# Reshaping a nanobody against the copper chaperone PCu(A)C

A methionine, with its flexible, oily side chain, sits in a loop of the target, the copper chaperone PCu(A)C from Phaeovulum sp. Around it lie a lysine, aromatic rings and stretches rich in glycine and alanine.

Target sequence: MKPLKYLVAVGAMSFALPAFAQDLVISDAYLLPLAGVDNAAGLYMVIKNNGKALDVLTGASSDIAGSAALMATISNNKGVPQLVPQPQGKQVMAAGGFNLAPGGYQVALLDLKSPLKPGDKVMVTLTFATAGDITVEAVAR

Starting nanobody sequence: QVQLVESGGGLVQAGGSLRLSCAASGSLSSFDNLGWYRQAPGKQRELVAAILKNGNLHYADSVKGRFTLSRDNAKNTVYLQMNSLKPEDTAVYYCNVESFLDYWGQGTQVTVSS

Computed backbone of the complex, before any changes:
């Protein structure tokens, strides 16, 4: 049997908020395994800020994980990449944007409650200092 | 790896001027945003001025008309000219280069007395 691929835009129409003049637009959200971290995934996305003020991504959560944290990939003195927590958050400039991408910034989903398989769809709530909570669907790859 | 060193901070009377410098060691071959942030005690770090990816300059409303951001590519240095300083401008000022990752300087203190 072929797995049915749902377009979450259709399946999540019950979760679609009314159209607002939204300052933050999040797209292309996906998950990858986090190298060197058991039971964890990295969340990546494109963030566009159409507003007049910068905002700050301060946190995240998902029902599939025990916790979530913003992390940056920073090389140590020997050139070895390390995941470094970013408790100050990540700023997203007005009239600009920022990409969370492998080798850069990610939201780490930690203590996953079950393994993720390619194609799995995961709801993640992102917390911004000004915009508040924004829920996105990410696809495991 | 890019290292950033700020200089030019200090104590100044209200209405005075300061020029901050941010010297980069390493290549600034590309960036999404390049500029200055500040953080007052007990407050969140806020954007002051930036050169955006498209080349446009962006200033916080609180500093428009008083602060001027500029860059010397040959010296790998970013400047913030701060005029008509107010006590509300008192903060630690940080240079930032945003590309794939953020690079931050150690910060330079600006104190504006009334």
């Amino acid at each position: 049997m072929k797995p049915l691929k749902y377009l979450v835009a259709v399946g999540a129409m019950s979760f679609a908020l009314p159209a607002f003049a939204q300052d933050l637009v999040i797209s292309d959200a996906y998950l990858l395994p986090l190298a060197g971290v058991d039971n964890a995934a990295g969340l990546y996305m494109v963030i566009k800020n159409n507003g007049k003020a910068l905002d700050v991504l301060t946190g995240a959560s998902s029902d599939i994980a025990g916790s979530a944290a913003l992390m940056a990939t920073i090389s140590n003195n020997k050139g070895v990449p390390q995941l470094v927590p970013q408790p100050q958050g990540k700023q997203v400039m007005a009239a600009g944007g920022f990409n969370l991408a492998p080798g850069g910034y990610q939201v780490a989903l930690l203590d996953l409650k079950s393994p993720l398989k390619p194609g799995d769809k995961v709801m993640v709530t992102l917390t911004f200092a000004t915009a508040g909570d924004i829920t996105v669907e990410a696809v495991a790859r | 790896q890019v290292q950033l060193v700020e200089s030019g901070g200090g104590l100044v009377q209200a209405g005075g001027s300061l020029r901050l410098s941010c010297a980069a060691s390493g290549s600034l071959s590309s960036f999404d945003n390049l500029g200055w942030y500040r953080q007052a005690p007990g407050k969140q770090r806020e954007l002051v001025a930036a050169i955006l990816k498209n080349g446009n300059l962006h200033y916080a409303d609180s500093v428009k008309g008083r602060f001027t951001l500029s860059r010397d590519n040959a010296k790998n240095t970013v400047y913030l000219q701060m005029n008509s300083l107010k006590p509300e401008d008192t903060a630690v000022y940080y240079c930032n280069v945003e590309s794939f990752l953020d690079y931050w300087g150690q910060g330079t203190q600006v104190t504006v007395s009334s």

All structures and binding outcomes here are predicted rather than measured. Numbering runs sequentially along each chain, without an antibody scheme.

Initially, the binder's Asn33 and Leu47 rest against target Met93, while its third binding loop, CDR3, spans target Lys90, Phe98 and Tyr105. Each variant is compared with its parent, the best design so far.

## Phe100 to Leu

Q: True or false: the Phe100 to Leu variant and the parent are predicted to bind about equally?

A: True. In CDR3, phenylalanine covers the target from Ala101 to Gly104, whereas the smaller leucine reaches only Gly103 and Gly104. Binder Glu98 also loses contact with target Phe98, and binder Asp102 its hydrogen bond to target Gln91, at no apparent cost. The parent stays.

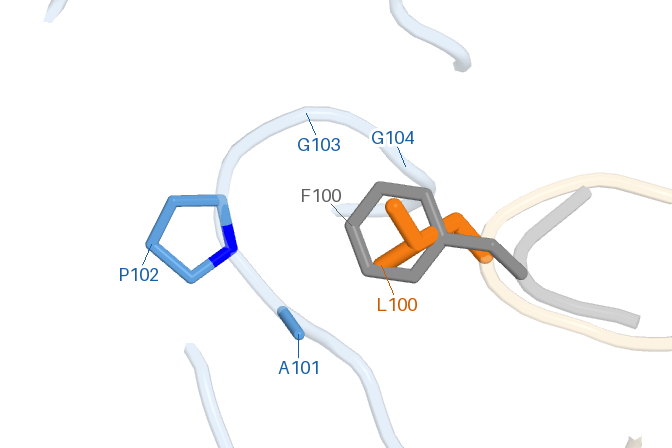
Phe100 to Leu, with the old side chain gray, the new one orange and target Ala101, Pro102, Gly103 and Gly104 blue. Throughout, dashed lines are the polar contacts of just the one model drawn; the text goes by what most predictions agree on, which may be fewer bonds.

## Asn33 to Tyr and Ala50 to Ile

Q: What is the binding outcome of Asn33 to Tyr with Ala50 to Ile?

A: A predicted reduction, so neither is kept. Asn33 in CDR1 lies against target Met93, which Ala50 in CDR2 just grazes. Two larger side chains may crowd the methionine, but the variant cannot be placed reliably enough to tell.

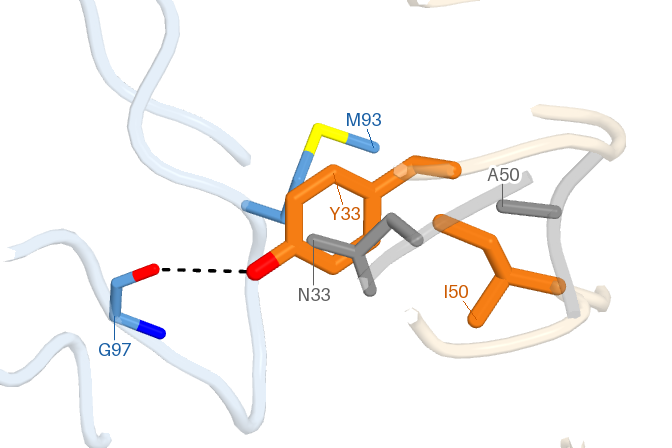
Asn33 to Tyr and Ala50 to Ile, near target Met93 and Gly97.

## His58 to Tyr

Q: Does His58 to Tyr cost anything in binding?

A: No, predicted binding holds. This CDR2 histidine skims target Lys52 and Ala94, and tyrosine skims only Ala94. Neither ring seems to contribute much, and the parent stays.

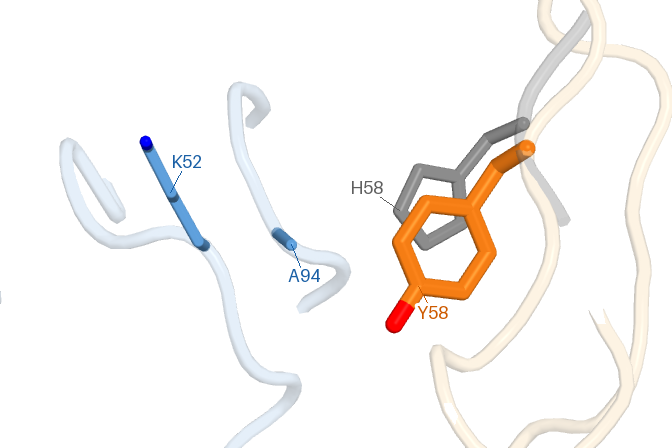
His58 to Tyr, near target Lys52 and Ala94.

## Glu98 to Lys

Q: Does the Glu98 to Lys variant hold onto the target as well as the parent?

A: No, it is predicted to hold less well. The CDR3 glutamate forms a salt bridge with target Lys90 and leans on target Phe98. The variant's position is uncertain, but reversing the charge probably turns attraction into repulsion. Glu98 stays.

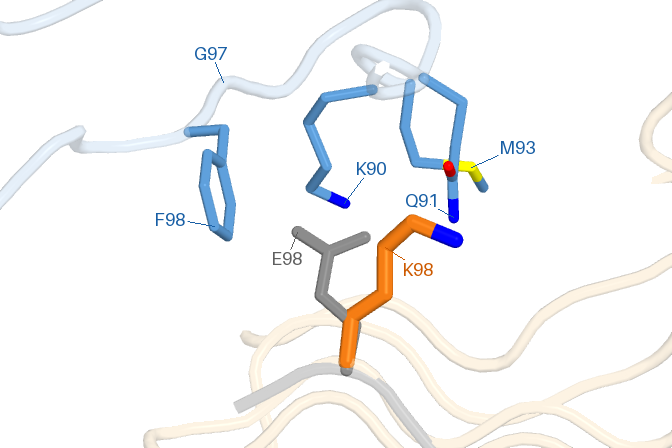
Glu98 to Lys, overlaid on the parent's pose near target Lys90, Gln91 and Phe98.

## Leu52 to Arg, Phe100 to Trp and Leu101 to Asn

Q: Do Leu52 to Arg, Phe100 to Trp and Leu101 to Asn weaken or strengthen binding?

A: They weaken predicted binding and are dropped. In the parent, CDR2's Leu52 brushes target Met93, Phe100 covers the target's Gly103 loop, and Leu101 meets target Gly104 and Tyr105. Making two oily side chains polar while enlarging a third could spoil that fit, but no dependable structure emerges and no substitution can be singled out.

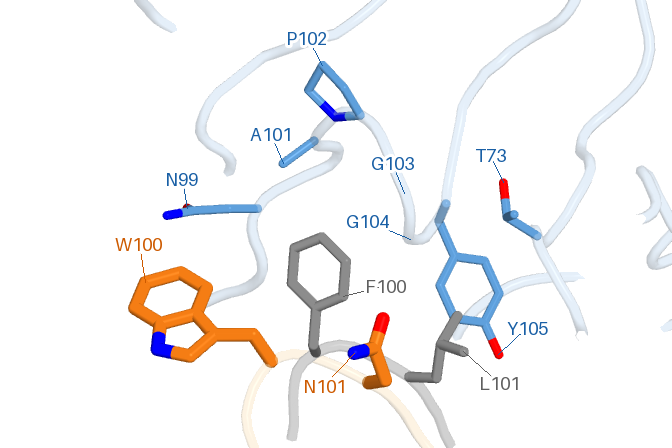
Phe100 to Trp and Leu101 to Asn, overlaid on the parent's pose along target Ala101 through Tyr105.

## Asn33 to Gly, Ser99 to Tyr and Asp102 to Leu

Q: Do Asn33 to Gly, Ser99 to Tyr and Asp102 to Leu tighten or loosen the modelled complex?

A: They loosen it, leaving its geometry unresolved, and the parent stays. Asp102 in CDR3 forms a salt bridge with target Lys90 and hydrogen bonds with target Gln91 and Tyr105, which a leucine side chain cannot do. That is a plausible cause, although glycine also removes a side chain from beside target Met93, and tyrosine adds bulk where Ser99 grazes target Phe98.

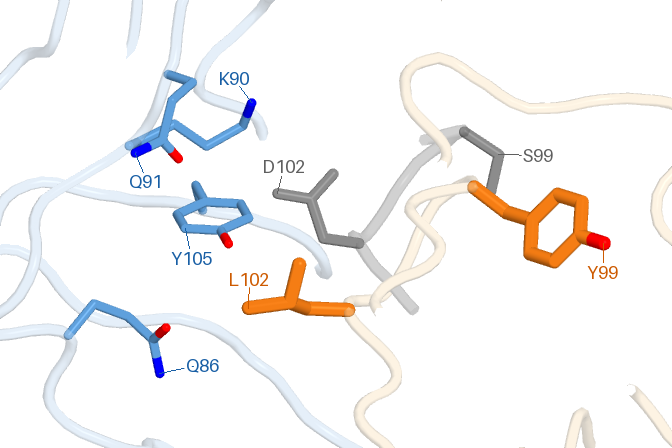
Asp102 to Leu and Ser99 to Tyr, with target Gln86, Lys90, Gln91 and Tyr105.

## Phe100 to Leu, Leu101 to Ile and Asp102 to Ser

Q: True or false: a variant with Phe100 to Leu, Leu101 to Ile and Asp102 to Ser binds about as well as the parent?

A: False; it is predicted to bind worse and is set aside. Its contacts cannot be read with confidence. Leu100 is tolerated alone, so suspicion falls on losing Asp102's charge beside target Lys90, though the reshaped side chain at 101 could also matter.

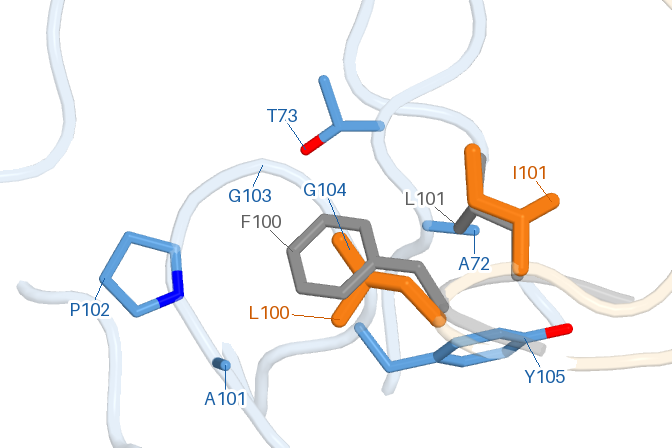
Phe100 to Leu and Leu101 to Ile, overlaid on the parent's pose near target Thr73, Gly104 and Tyr105.

## Ala50 to Ile

Q: What does Ala50 to Ile alone do to binding?

A: It reduces predicted binding, even with Asn33 intact, and is dropped. No trustworthy arrangement emerges, but the space between alanine and target Met93 may be too small for isoleucine.

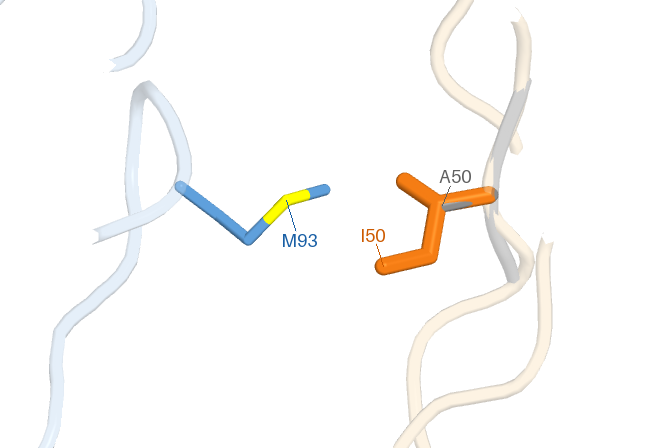
Ala50 to Ile, overlaid on the parent's pose beside target Met93.

## Ala50 to Val

Q: Does Ala50 to Val carry a binding cost?

A: No, computed binding is steady. Valine, one carbon smaller than isoleucine, turns alanine's light touch on target Met93 into full contact. Binder Asn33 and Leu47 lose their contacts with that methionine, so gain and loss may cancel. Ala50 stays.

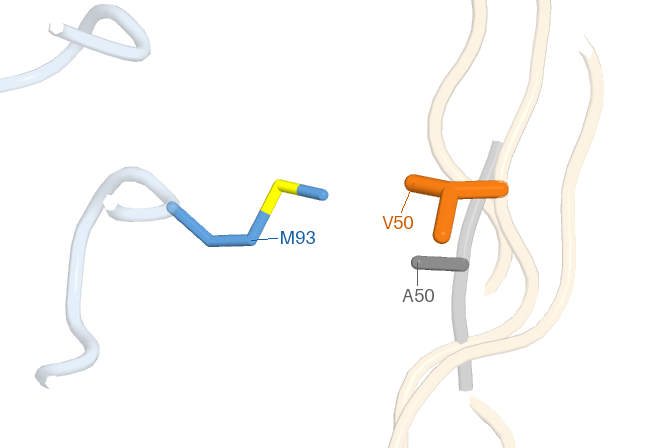
Ala50 to Val, beside target Met93.

## Asp32 to Asn

Q: Does the Asp32 to Asn variant hold on as well as the parent?

A: Yes, and it is predicted to hold even better, becoming the new parent. The CDR1 aspartate has no lasting target contact, while asparagine lightly touches target Phe98. A neutral amide may suit that nonpolar ring better than a charge does, though so faint a contact explains little.

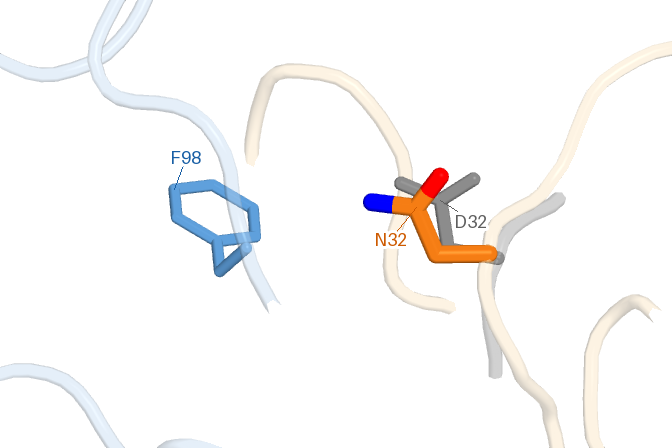
Asp32 to Asn, near target Phe98.

## Ser99 to Asn and Phe100 to Trp

Q: Do Ser99 to Asn and Phe100 to Trp weaken or strengthen binding?

A: They weaken it in the prediction, and neither is kept. Position 99 still only grazes target Phe98. Tryptophan retains phenylalanine's contacts with target Ala101 and Gly104 and adds Gly103, hydrogen bonding to its backbone. These contacts do not explain the decline.

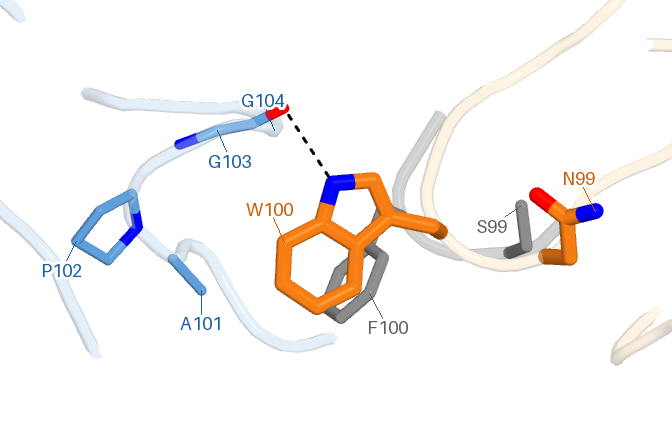
Phe100 to Trp and Ser99 to Asn, with target Ala101 through Gly104.

## Leu28 to Ile, Phe100 to Lys and Leu101 to Ile

Q: Do Leu28 to Ile, Phe100 to Lys and Leu101 to Ile tighten or loosen the modelled complex?

A: They tighten it, and all three carry forward. Ile101 keeps leucine's contacts with target Gly104 and Tyr105 and also reaches target Ile74. Lys100 merely skims the loop that phenylalanine lies against, position 28 in CDR1 remains out of steady contact, and binder Asn33 slips off target Met93. The added hydrophobic contact with Ile74 may help, but no variant isolates it.

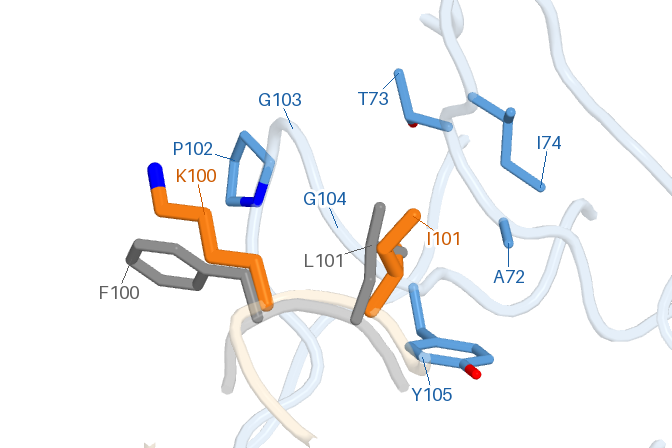
Leu101 to Ile and Phe100 to Lys, near target Ile74, Gly104 and Tyr105.

## His58 to Lys

Q: True or false: the His58 to Lys variant and the parent are expected to bind about equally?

A: True, so the parent stays. Histidine brushes target Met93 and Ala94. Lysine lies along Met93 and donates hydrogen bonds to the target backbone at Ala94 and Ala95. The cost of immobilizing a flexible side chain and stripping away its water may offset those bonds.

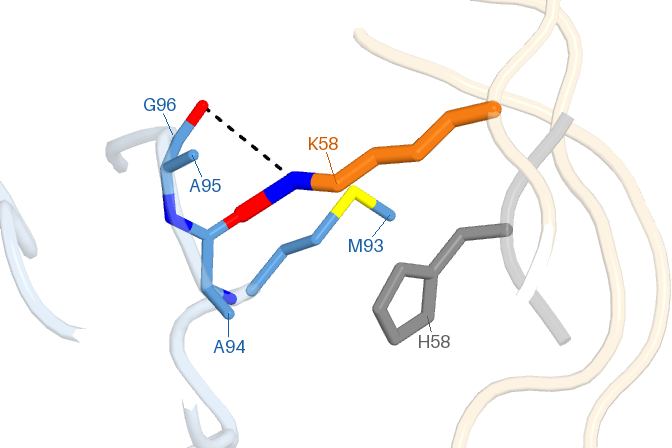
His58 to Lys, beside target Met93, Ala94, Ala95 and Gly96.

## Asn56 to Glu and His58 to Lys

Q: What is the binding outcome of Asn56 to Glu with His58 to Lys?

A: A predicted improvement, and both are kept. Lys58 again replaces histidine's faint contacts with hydrogen bonds to the backbone of target Ala94 and Ala95. Since Lys58 alone changes little, Glu56 appears to make the difference in this pairing, although neither residue at that CDR2 position steadily touches the target. It might help orient the lysine, but the contacts leave this open.

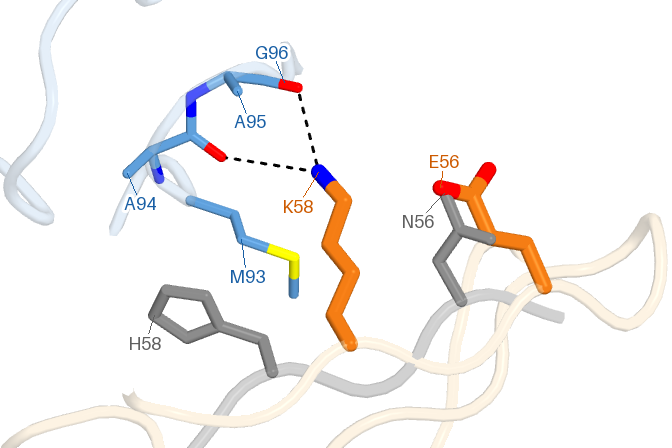
His58 to Lys and Asn56 to Glu, with target Met93 through Gly96.

## Leu52 to Phe, Asn96 to Leu and Ile101 to Leu

Q: Do Leu52 to Phe, Asn96 to Leu and Ile101 to Leu cost any binding?

A: Yes, predicted binding falls sharply, and the parent stays. Leu52 lightly touches target Met93, CDR3's Asn96 grazes target Gln91, and Ile101 reaches target Ile74. Crowding the methionine, putting an oily group beside the glutamine or losing the Ile74 contact could each contribute. The variant has no reliable placement to distinguish them.

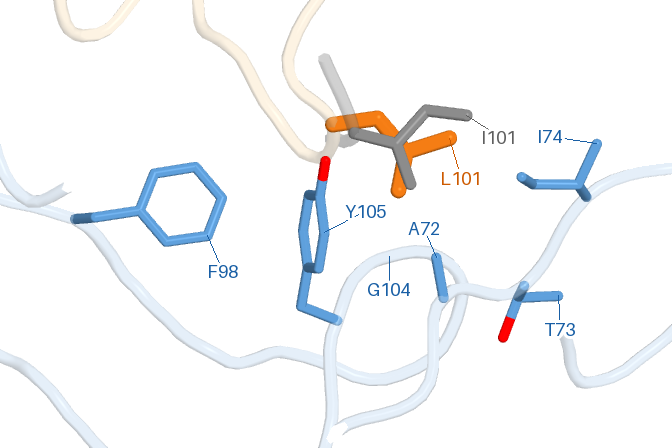
Ile101 to Leu, near target Ile74, Phe98, Gly104 and Tyr105.

## The resulting design

The best design is the Asn56 to Glu, His58 to Lys variant, which inherits Leu28 to Ile, Asp32 to Asn, Phe100 to Lys and Leu101 to Ile. It is predicted to bind far better than the start, with a confidently modelled interface.

Final sequence: QVQLVESGGGLVQAGGSLRLSCAASGSISSFNNLGWYRQAPGKQRELVAAILKNGELKYADSVKGRFTLSRDNAKNTVYLQMNSLKPEDTAVYYCNVESKIDYWGQGTQVTVSS

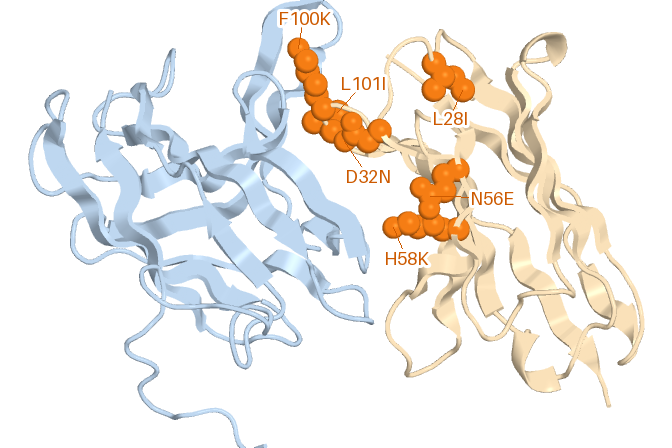
The whole final complex, with the target pale blue, the binder pale orange and side chains that differ from the start as orange spheres.

## What this target wants from a binder

The predictions favor acidic side chains at binder positions 98 and 102, both paired with target Lys90, with Asp102 also hydrogen bonding to target Gln91 and Tyr105. A branched hydrophobic residue at 101 fits against target Ile74, Gly104 and Tyr105. Framework Tyr37 and Trp104 add contacts with target Gln91, while binder Asn33 and Leu47 cradle target Met93.

At the edges, they favor neutral asparagine at binder position 32, and a backbone-binding lysine at 58 accompanied by glutamate at 56. Position 100 need not be aromatic.

They disfavor charge reversal at 98 and isoleucine at 50, where alanine or valine fits. Every variant that removes Asp102, replaces Asn33 or Leu52, or introduces Trp100 also fares worse, though these substitutions appear only in combination with others.